Designing a minibinder for an HTH arsR-type domain-containing protein

Target sequence: MADIFDVIADGTRRDILQLLRERASAGEHGTSVSHIVTDLGVSQPTVSKHLKVLREAELVTVREEGQHRYYSLSPAPLDAVDDWLVPFLDEDLLPAPAGPSTLPEPAVAAADLVGRAAASAKHAWDSAFKRFPGR

Starting binder: SYRMMFEAMIESLIEAAKGIEDEKTRRAALLALEDMRRDPFFRDRVLRLLEKYLGGGEMYSKERVEELKRRIRRAFRRMAAIKLAKYLKILSQ

The predicted pose of the binder on its target:
């Protein structure tokens, strides 16, 4: 089984994943091979080869409808990449570094507020921990 | 359920965002949060985090709970920053 880092190291495979995410976010129920070919400007045999690798890594699913195949992003395997990054990205010290973001200062503050408030949303967390009293 | 936790987090964040003083940032943040509510990839990532740490009937150590909250803080802050950048660009045009 291919290592997830090897799978995403290829630039064309990353471009395919990004396209699938964008089209799903736009409400589409899958993306055809011909649309991927046209959008990325990469030959159909190359796209099909990469889709096979992505499917074997469980990063995409395929749906057949009539004579067409439609591919959709299935991003759960990327959890391993995010898990690997945790100790390198020392999020526990934020917002200690003052606004190094490219966002305007009010937007940096808004993003930080969203993160802190999600972690401390008492109503959500209280209902989750009723099954096992915290110590 | 974990889905109810996610919805409660989003609703709490929408209420908090209404207090943002800068009008353009407030509008972008509300749009971003609604986008995040509808984003199945973001939602499902949050649900997988919740299941990883809270599933299986294990005792919840203080360290485990705090790690989960750090992971949730990071996930929400980063996605909010991405969506805010998107909507600030849209609102500037």

The site on this HTH arsR-type domain-containing protein is mostly helical. It includes an acidic patch at Asp79, Asp82 and Asp83, an alanine-rich stretch around Val114, and the aromatic rings of Trp125, Phe129 and Phe132. All structures and binding outcomes here are predicted rather than measured.

Each variant mutates the incumbent, the best binder so far, and its mutations are carried forward only if it outranks that incumbent.

1. Q: How would you characterise the impact of R78Y on the bound state?
A: The modelled bound state is about as stable as before. Binder Arg78, in helix 4, has no steady partner, and tyrosine only grazes target Leu89, so the ring appears to add little.

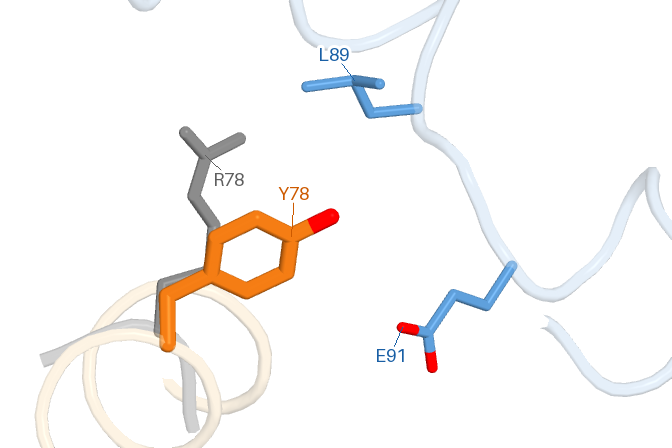
R78Y beside target Leu89 and Glu91, with the old side chain gray, the new one orange and target residues blue. Each close-up shows one of several predicted models, with close polar atoms joined by dashes; the text follows the consensus of the predictions, so the two can differ.

2. Q: Is F41N an upgrade?
A: No, a predicted downgrade. Binder Phe41, in helix 3, nestles against target Arg21, Ala24, Leu73 and Pro75. With asparagine, the binder cannot be placed confidently. A small polar amide probably cannot replace the ring's broad nonpolar contact.

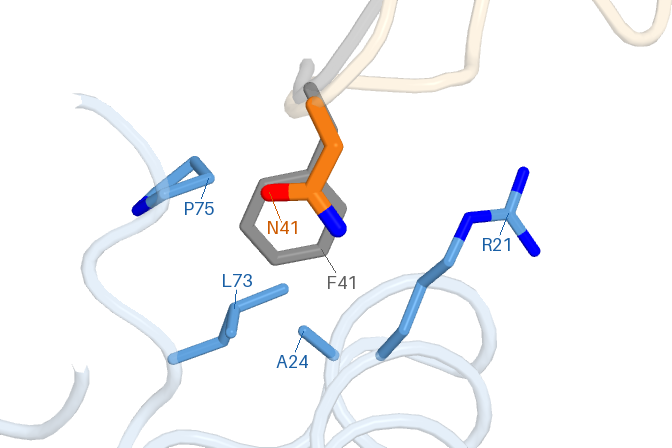
F41N with target Arg21, Ala24, Leu73 and Pro75.

3. Q: May I ask whether R77K is bad news for binding?
A: No, the prediction is neither good nor bad. Binder Arg77, in helix 4, forms a salt bridge with target Glu91. Lysine pairs with target Asp112 instead, leaving Leu94 but staying against Ala111. One charge pair seems to replace another.

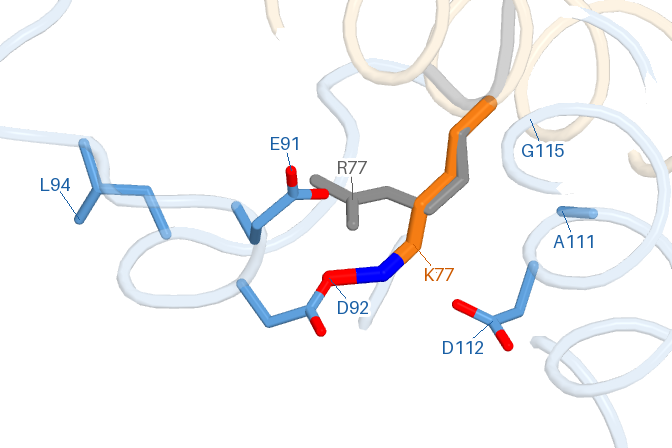
R77K with target Glu91, Leu94, Ala111 and Asp112.

4. Q: Would M5H with L13K bind any differently from the incumbent?
A: Yes, more weakly, by prediction. In helix 1, binder Met5 rests on target Trp125 and Ala128, and binder Leu13 on target Val114, Ala117 and Ala118. The variant has no reliable bound arrangement. Polar groups probably suit these nonpolar surfaces poorly, though neither mutation can be blamed alone.

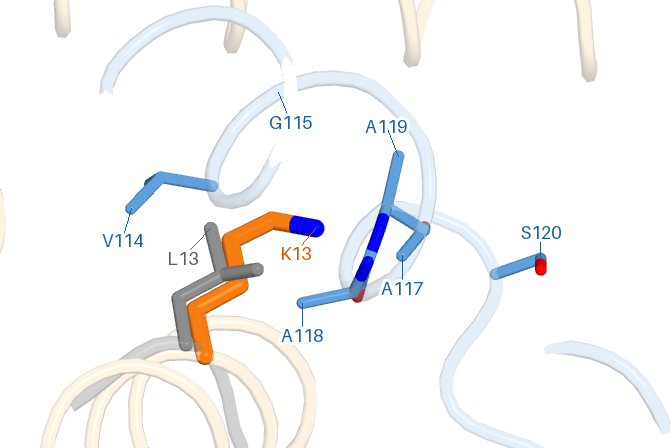
L13K with target Val114, Ala117 and Ala118.

5. Q: What does Y60P do to the bound state?
A: It stabilises the modelled complex, and this variant becomes the incumbent. Binder Tyr60, in a loop, touches target Phe129 and Phe132, while proline keeps only Phe132. Among other shifts, binder Ile20 and Leu50 gain contacts with target Leu113 and Trp125, respectively. Proline restricts the backbone and may favor a useful loop shape.

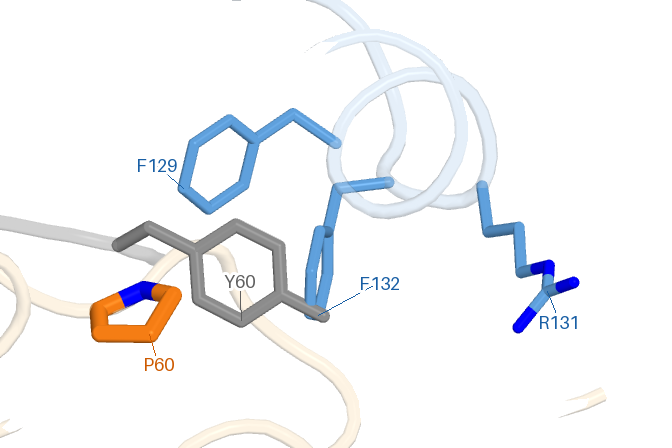
Y60P with target Phe129, Arg131 and Phe132.

6. Q: Is M59V an upgrade?
A: No, a computed downgrade. In the same binder loop, Met59 lies against target Phe129 and Phe132, whereas valine makes no lasting contact. The short, branched side chain probably cannot reach the rings as flexible methionine does.

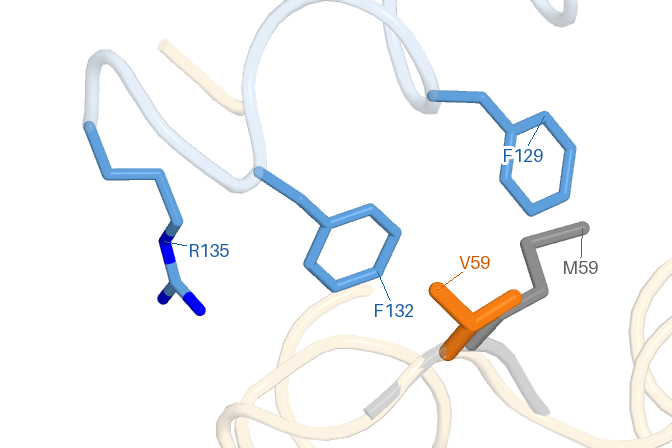
M59V with target Phe129, Phe132 and Arg135.

7. Q: Is A8Q bad news for binding?
A: Neither good nor bad, as modelled. Binder Ala8, in helix 1, only brushes target Ala124. Glutamine lies against both that residue and target His123, yet the extra contact brings no evident benefit.

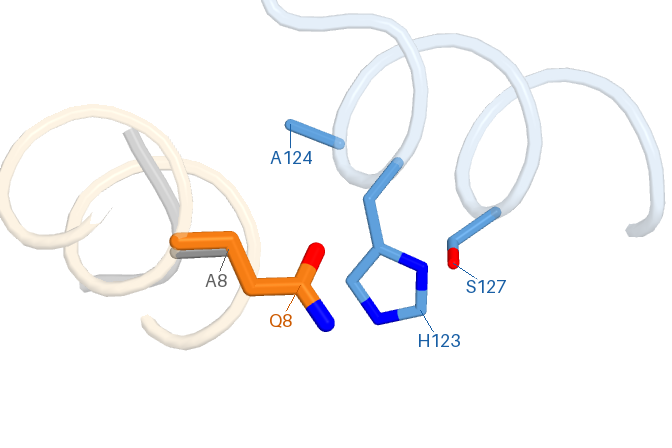
A8Q with target His123, Ala124 and Ser127.

8. Q: Would R74I change how the binder holds the target?
A: Yes, it is predicted to bind more strongly and becomes the incumbent. Binder Arg74, in helix 4, gives up a salt bridge with target Asp82, and isoleucine merely skims target Val86. However, binder Arg70 and Arg77 gain bridges to target Asp90 and Asp112, respectively. Thinning a crowded run of arginines may let the others pair better.

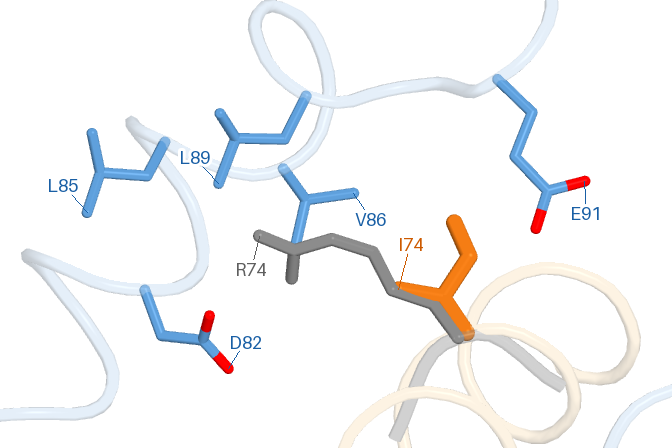
R74I with target Asp82, Val86 and Leu89.

9. Q: How does A80M affect the bound state?
A: Its predicted stability is essentially unaltered. Methionine meets the same target residues, Ala111 and Val114, as binder Ala80 in helix 4. Some contacts elsewhere lapse, including binder Leu33 on target Val114, so the bulk seems to be accommodated without profit.

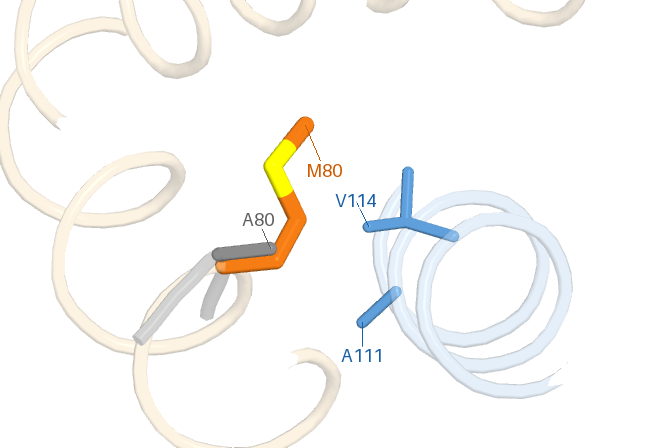
A80M with target Ala111 and Val114.

10. Q: Does D39S count as an upgrade?
A: No, a predicted downgrade. Binder Asp39, in a loop, forms a salt bridge with target Arg21. Neutral serine finds no steady partner, making the lost charge pair the likely cause.

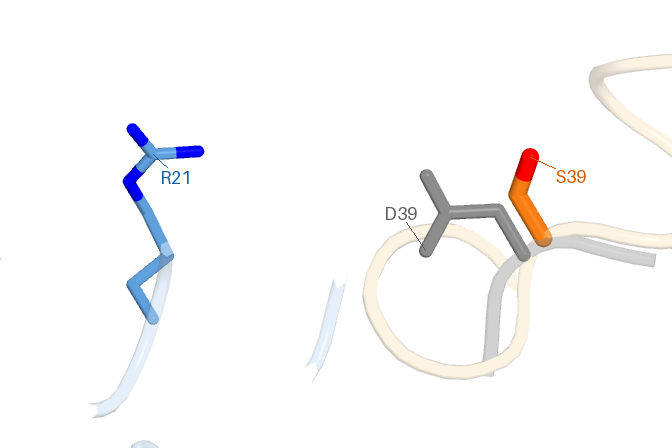
D39S with target Arg21.

11. Q: May I ask whether L13A with R45K is bad news?
A: No, it is good news for predicted binding, and both mutations enter the incumbent. Binder Ala13 keeps only target Val114, while binder Met9 gains target Ala118 and Ala124, and binder Ser12 hydrogen-bonds to the backbone of target Ala117. In helix 3, binder Lys45 retains arginine's bridges to target Asp79 and Asp82, but not Asp83. Alanine may let helix 1 settle closer, although the two effects cannot be separated.

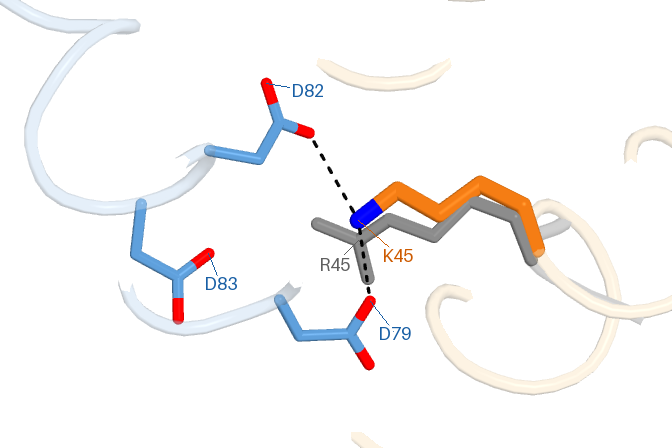
R45K with target Asp79, Asp82 and Asp83.

12. Q: Would M36Y bind any differently from the incumbent?
A: No, essentially no differently in the prediction. Binder Met36, in helix 2, scarcely reaches target Val114, and tyrosine does no more. The position appears peripheral.

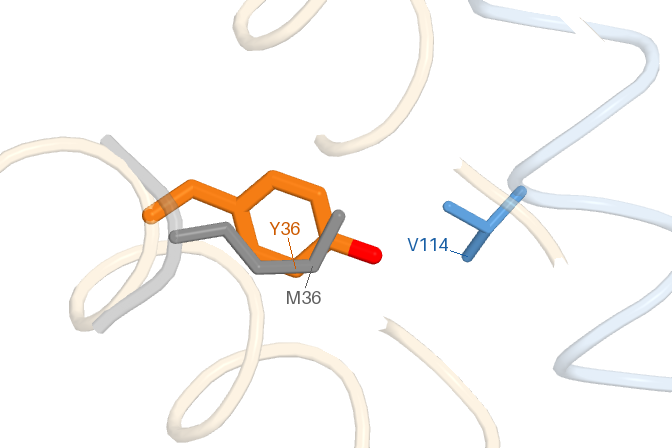
M36Y with target Val114.

13. Q: How would you characterise the impact of E58K?
A: The computed stability hardly changes. Glutamate and lysine at this binder loop position both just graze target Phe132. Neither has a charged target partner, which may explain the indifference. The bridge from binder Arg77 to target Asp112 disappears without evident cost.

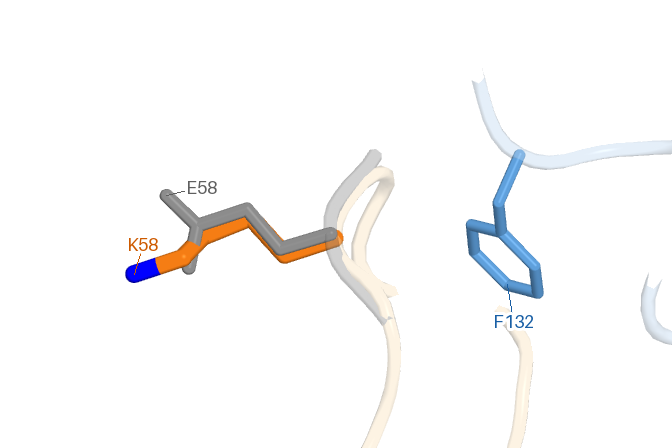
E58K with target Phe132.

14. Q: Is I20W with A81L an upgrade?
A: No, more of a predicted sidegrade. Replacing binder loop residue Ile20 with tryptophan adds target Pro106 and Ala109 to Ala110 and Leu113. In helix 4, binder Leu81 presses on target Leu103, Val108 and Ala111, where alanine made only glancing contact. Binder Thr25, Leu84 and Leu88 lose contacts, however, perhaps cancelling the gains.

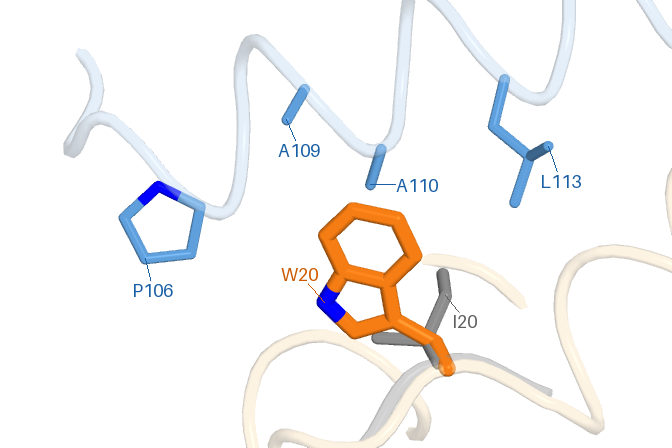
I20W with target Pro106, Ala109, Ala110 and Leu113.

15. Q: Is R71M bad news for binding?
A: Yes, the prediction is bad news. Binder Arg71, in helix 4, bridges target Asp82 and Asp83 and leans on Val86. Methionine preserves only the nonpolar contact, suggesting that the positive charge matters.

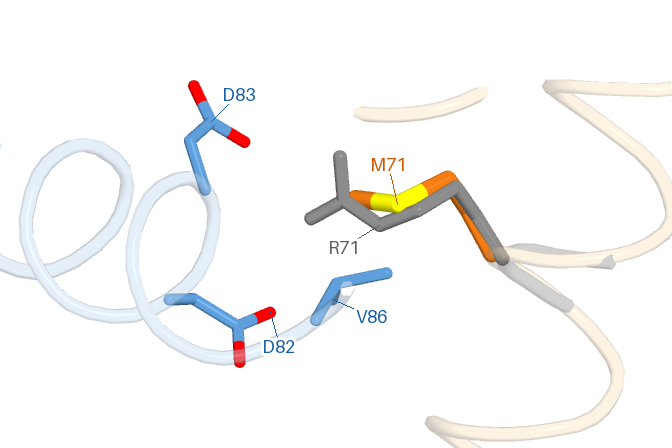
R71M with target Asp82, Asp83 and Val86.

16. Q: Would R48K leave the binder binding any differently?
A: Yes, it is predicted to bind far more weakly. Binder Arg48, in helix 3, lies against target Ala76 and forms a salt bridge with Asp79. Lysine hardly touches either. Charge alone seems insufficient here without arginine's longer reach and broad guanidinium group.

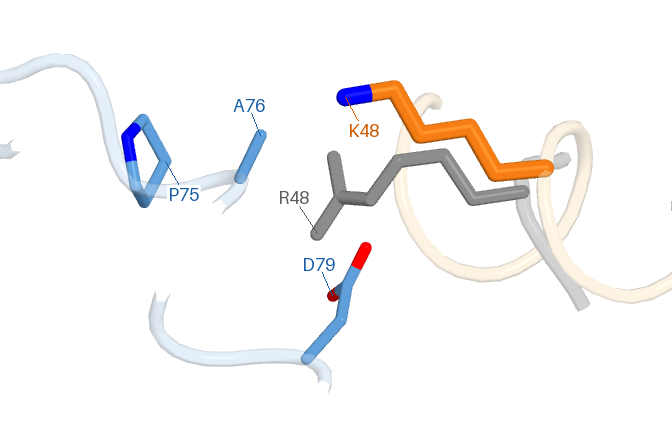
R48K with target Pro75, Ala76 and Asp79.

17. Q: What do R48M and A80I together do to the bound state?
A: They greatly destabilise the modelled complex. Binder Met48 keeps target Ala76 but loses Asp79. Binder Ile80 retains alanine's contacts with target Ala111 and Val114, while binder Ala13 and Leu84 lose contacts on that stretch. Given variant 16, the missing bridge is a likely cause, though isoleucine's bulk may contribute.

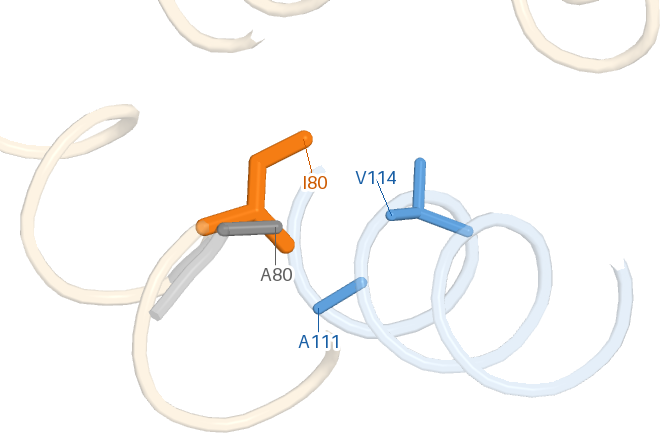
A80I with target Ala111 and Val114.

18. Q: Is A13V an upgrade?
A: No, a computed sidegrade. Binder Val13 extends beyond target Val114 to Ala117 and Ala118, but binder Met5 and Met9 lose contacts with the target's alanines. Helix 1 appears to trade one set of contacts for another.

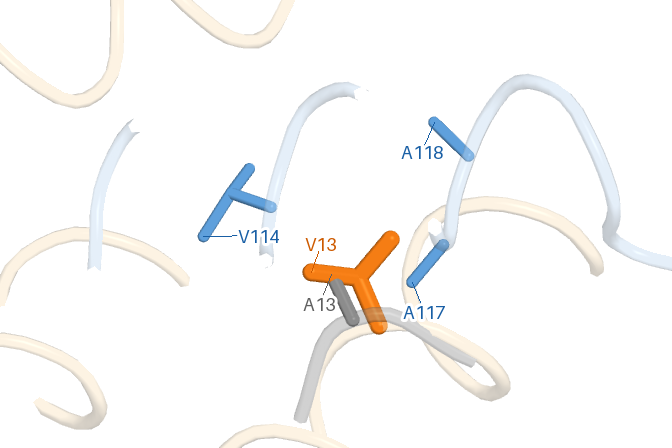
A13V with target Val114, Ala117 and Ala118.

19. Q: May I ask whether K45H with R48E is bad news?
A: Yes, it is bad news for predicted binding. Binder Lys45 bridges target Asp79 and Asp82, and binder Arg48 bridges Asp79, but neither replacement holds a steady contact. Histidine is mostly neutral and glutamate should be repelled by these acids, so either or both may be responsible.

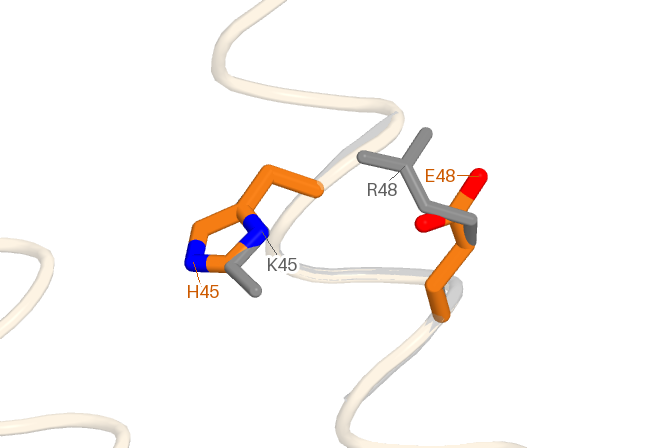
R48E and K45H, with the old binder laid onto the new pose and no target residue close enough to draw.

The best design overall is variant 11, carrying L13A, R45K, Y60P and R74I. It is predicted to bind far better than the start, and its interface is modelled with confidence.

Final binder: SYRMMFEAMIESAIEAAKGIEDEKTRRAALLALEDMRRDPFFRDKVLRLLEKYLGGGEMPSKERVEELKRRIRIAFRRMAAIKLAKYLKILSQ

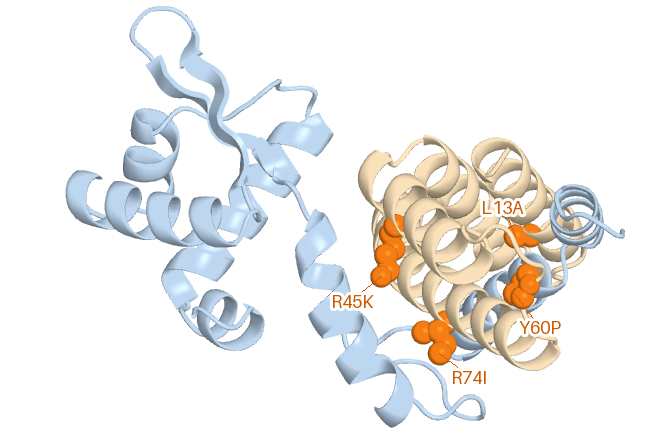
The final complex, with the target pale blue, the binder pale orange and side chains that differ from the start as orange spheres.

What, then, does this target want? At its acidic patch, the predictions favor arginine at binder positions 48 and 71, with lysine or arginine at 45. Around target Arg21, they favor an acid at binder position 39 and phenylalanine at 41.

Along the target's nonpolar stretch, they favor modest hydrophobic side chains: alanine or valine serves at binder position 13, and alanine suffices at 80. The target's aromatic rings are met by binder Met5, Met9 and the long Met59, with proline preferred to tyrosine at 60. Isoleucine is preferred to arginine at binder position 74, so not every salt bridge is worth keeping.

The predictions discourage removing the charges at binder positions 39, 48 and 71, treating lysine as arginine's equal at 48, shortening 41 or 59, and making 5 and 13 polar together. Added bulk brings no computed gain in these variants, and it often comes with contacts lost elsewhere.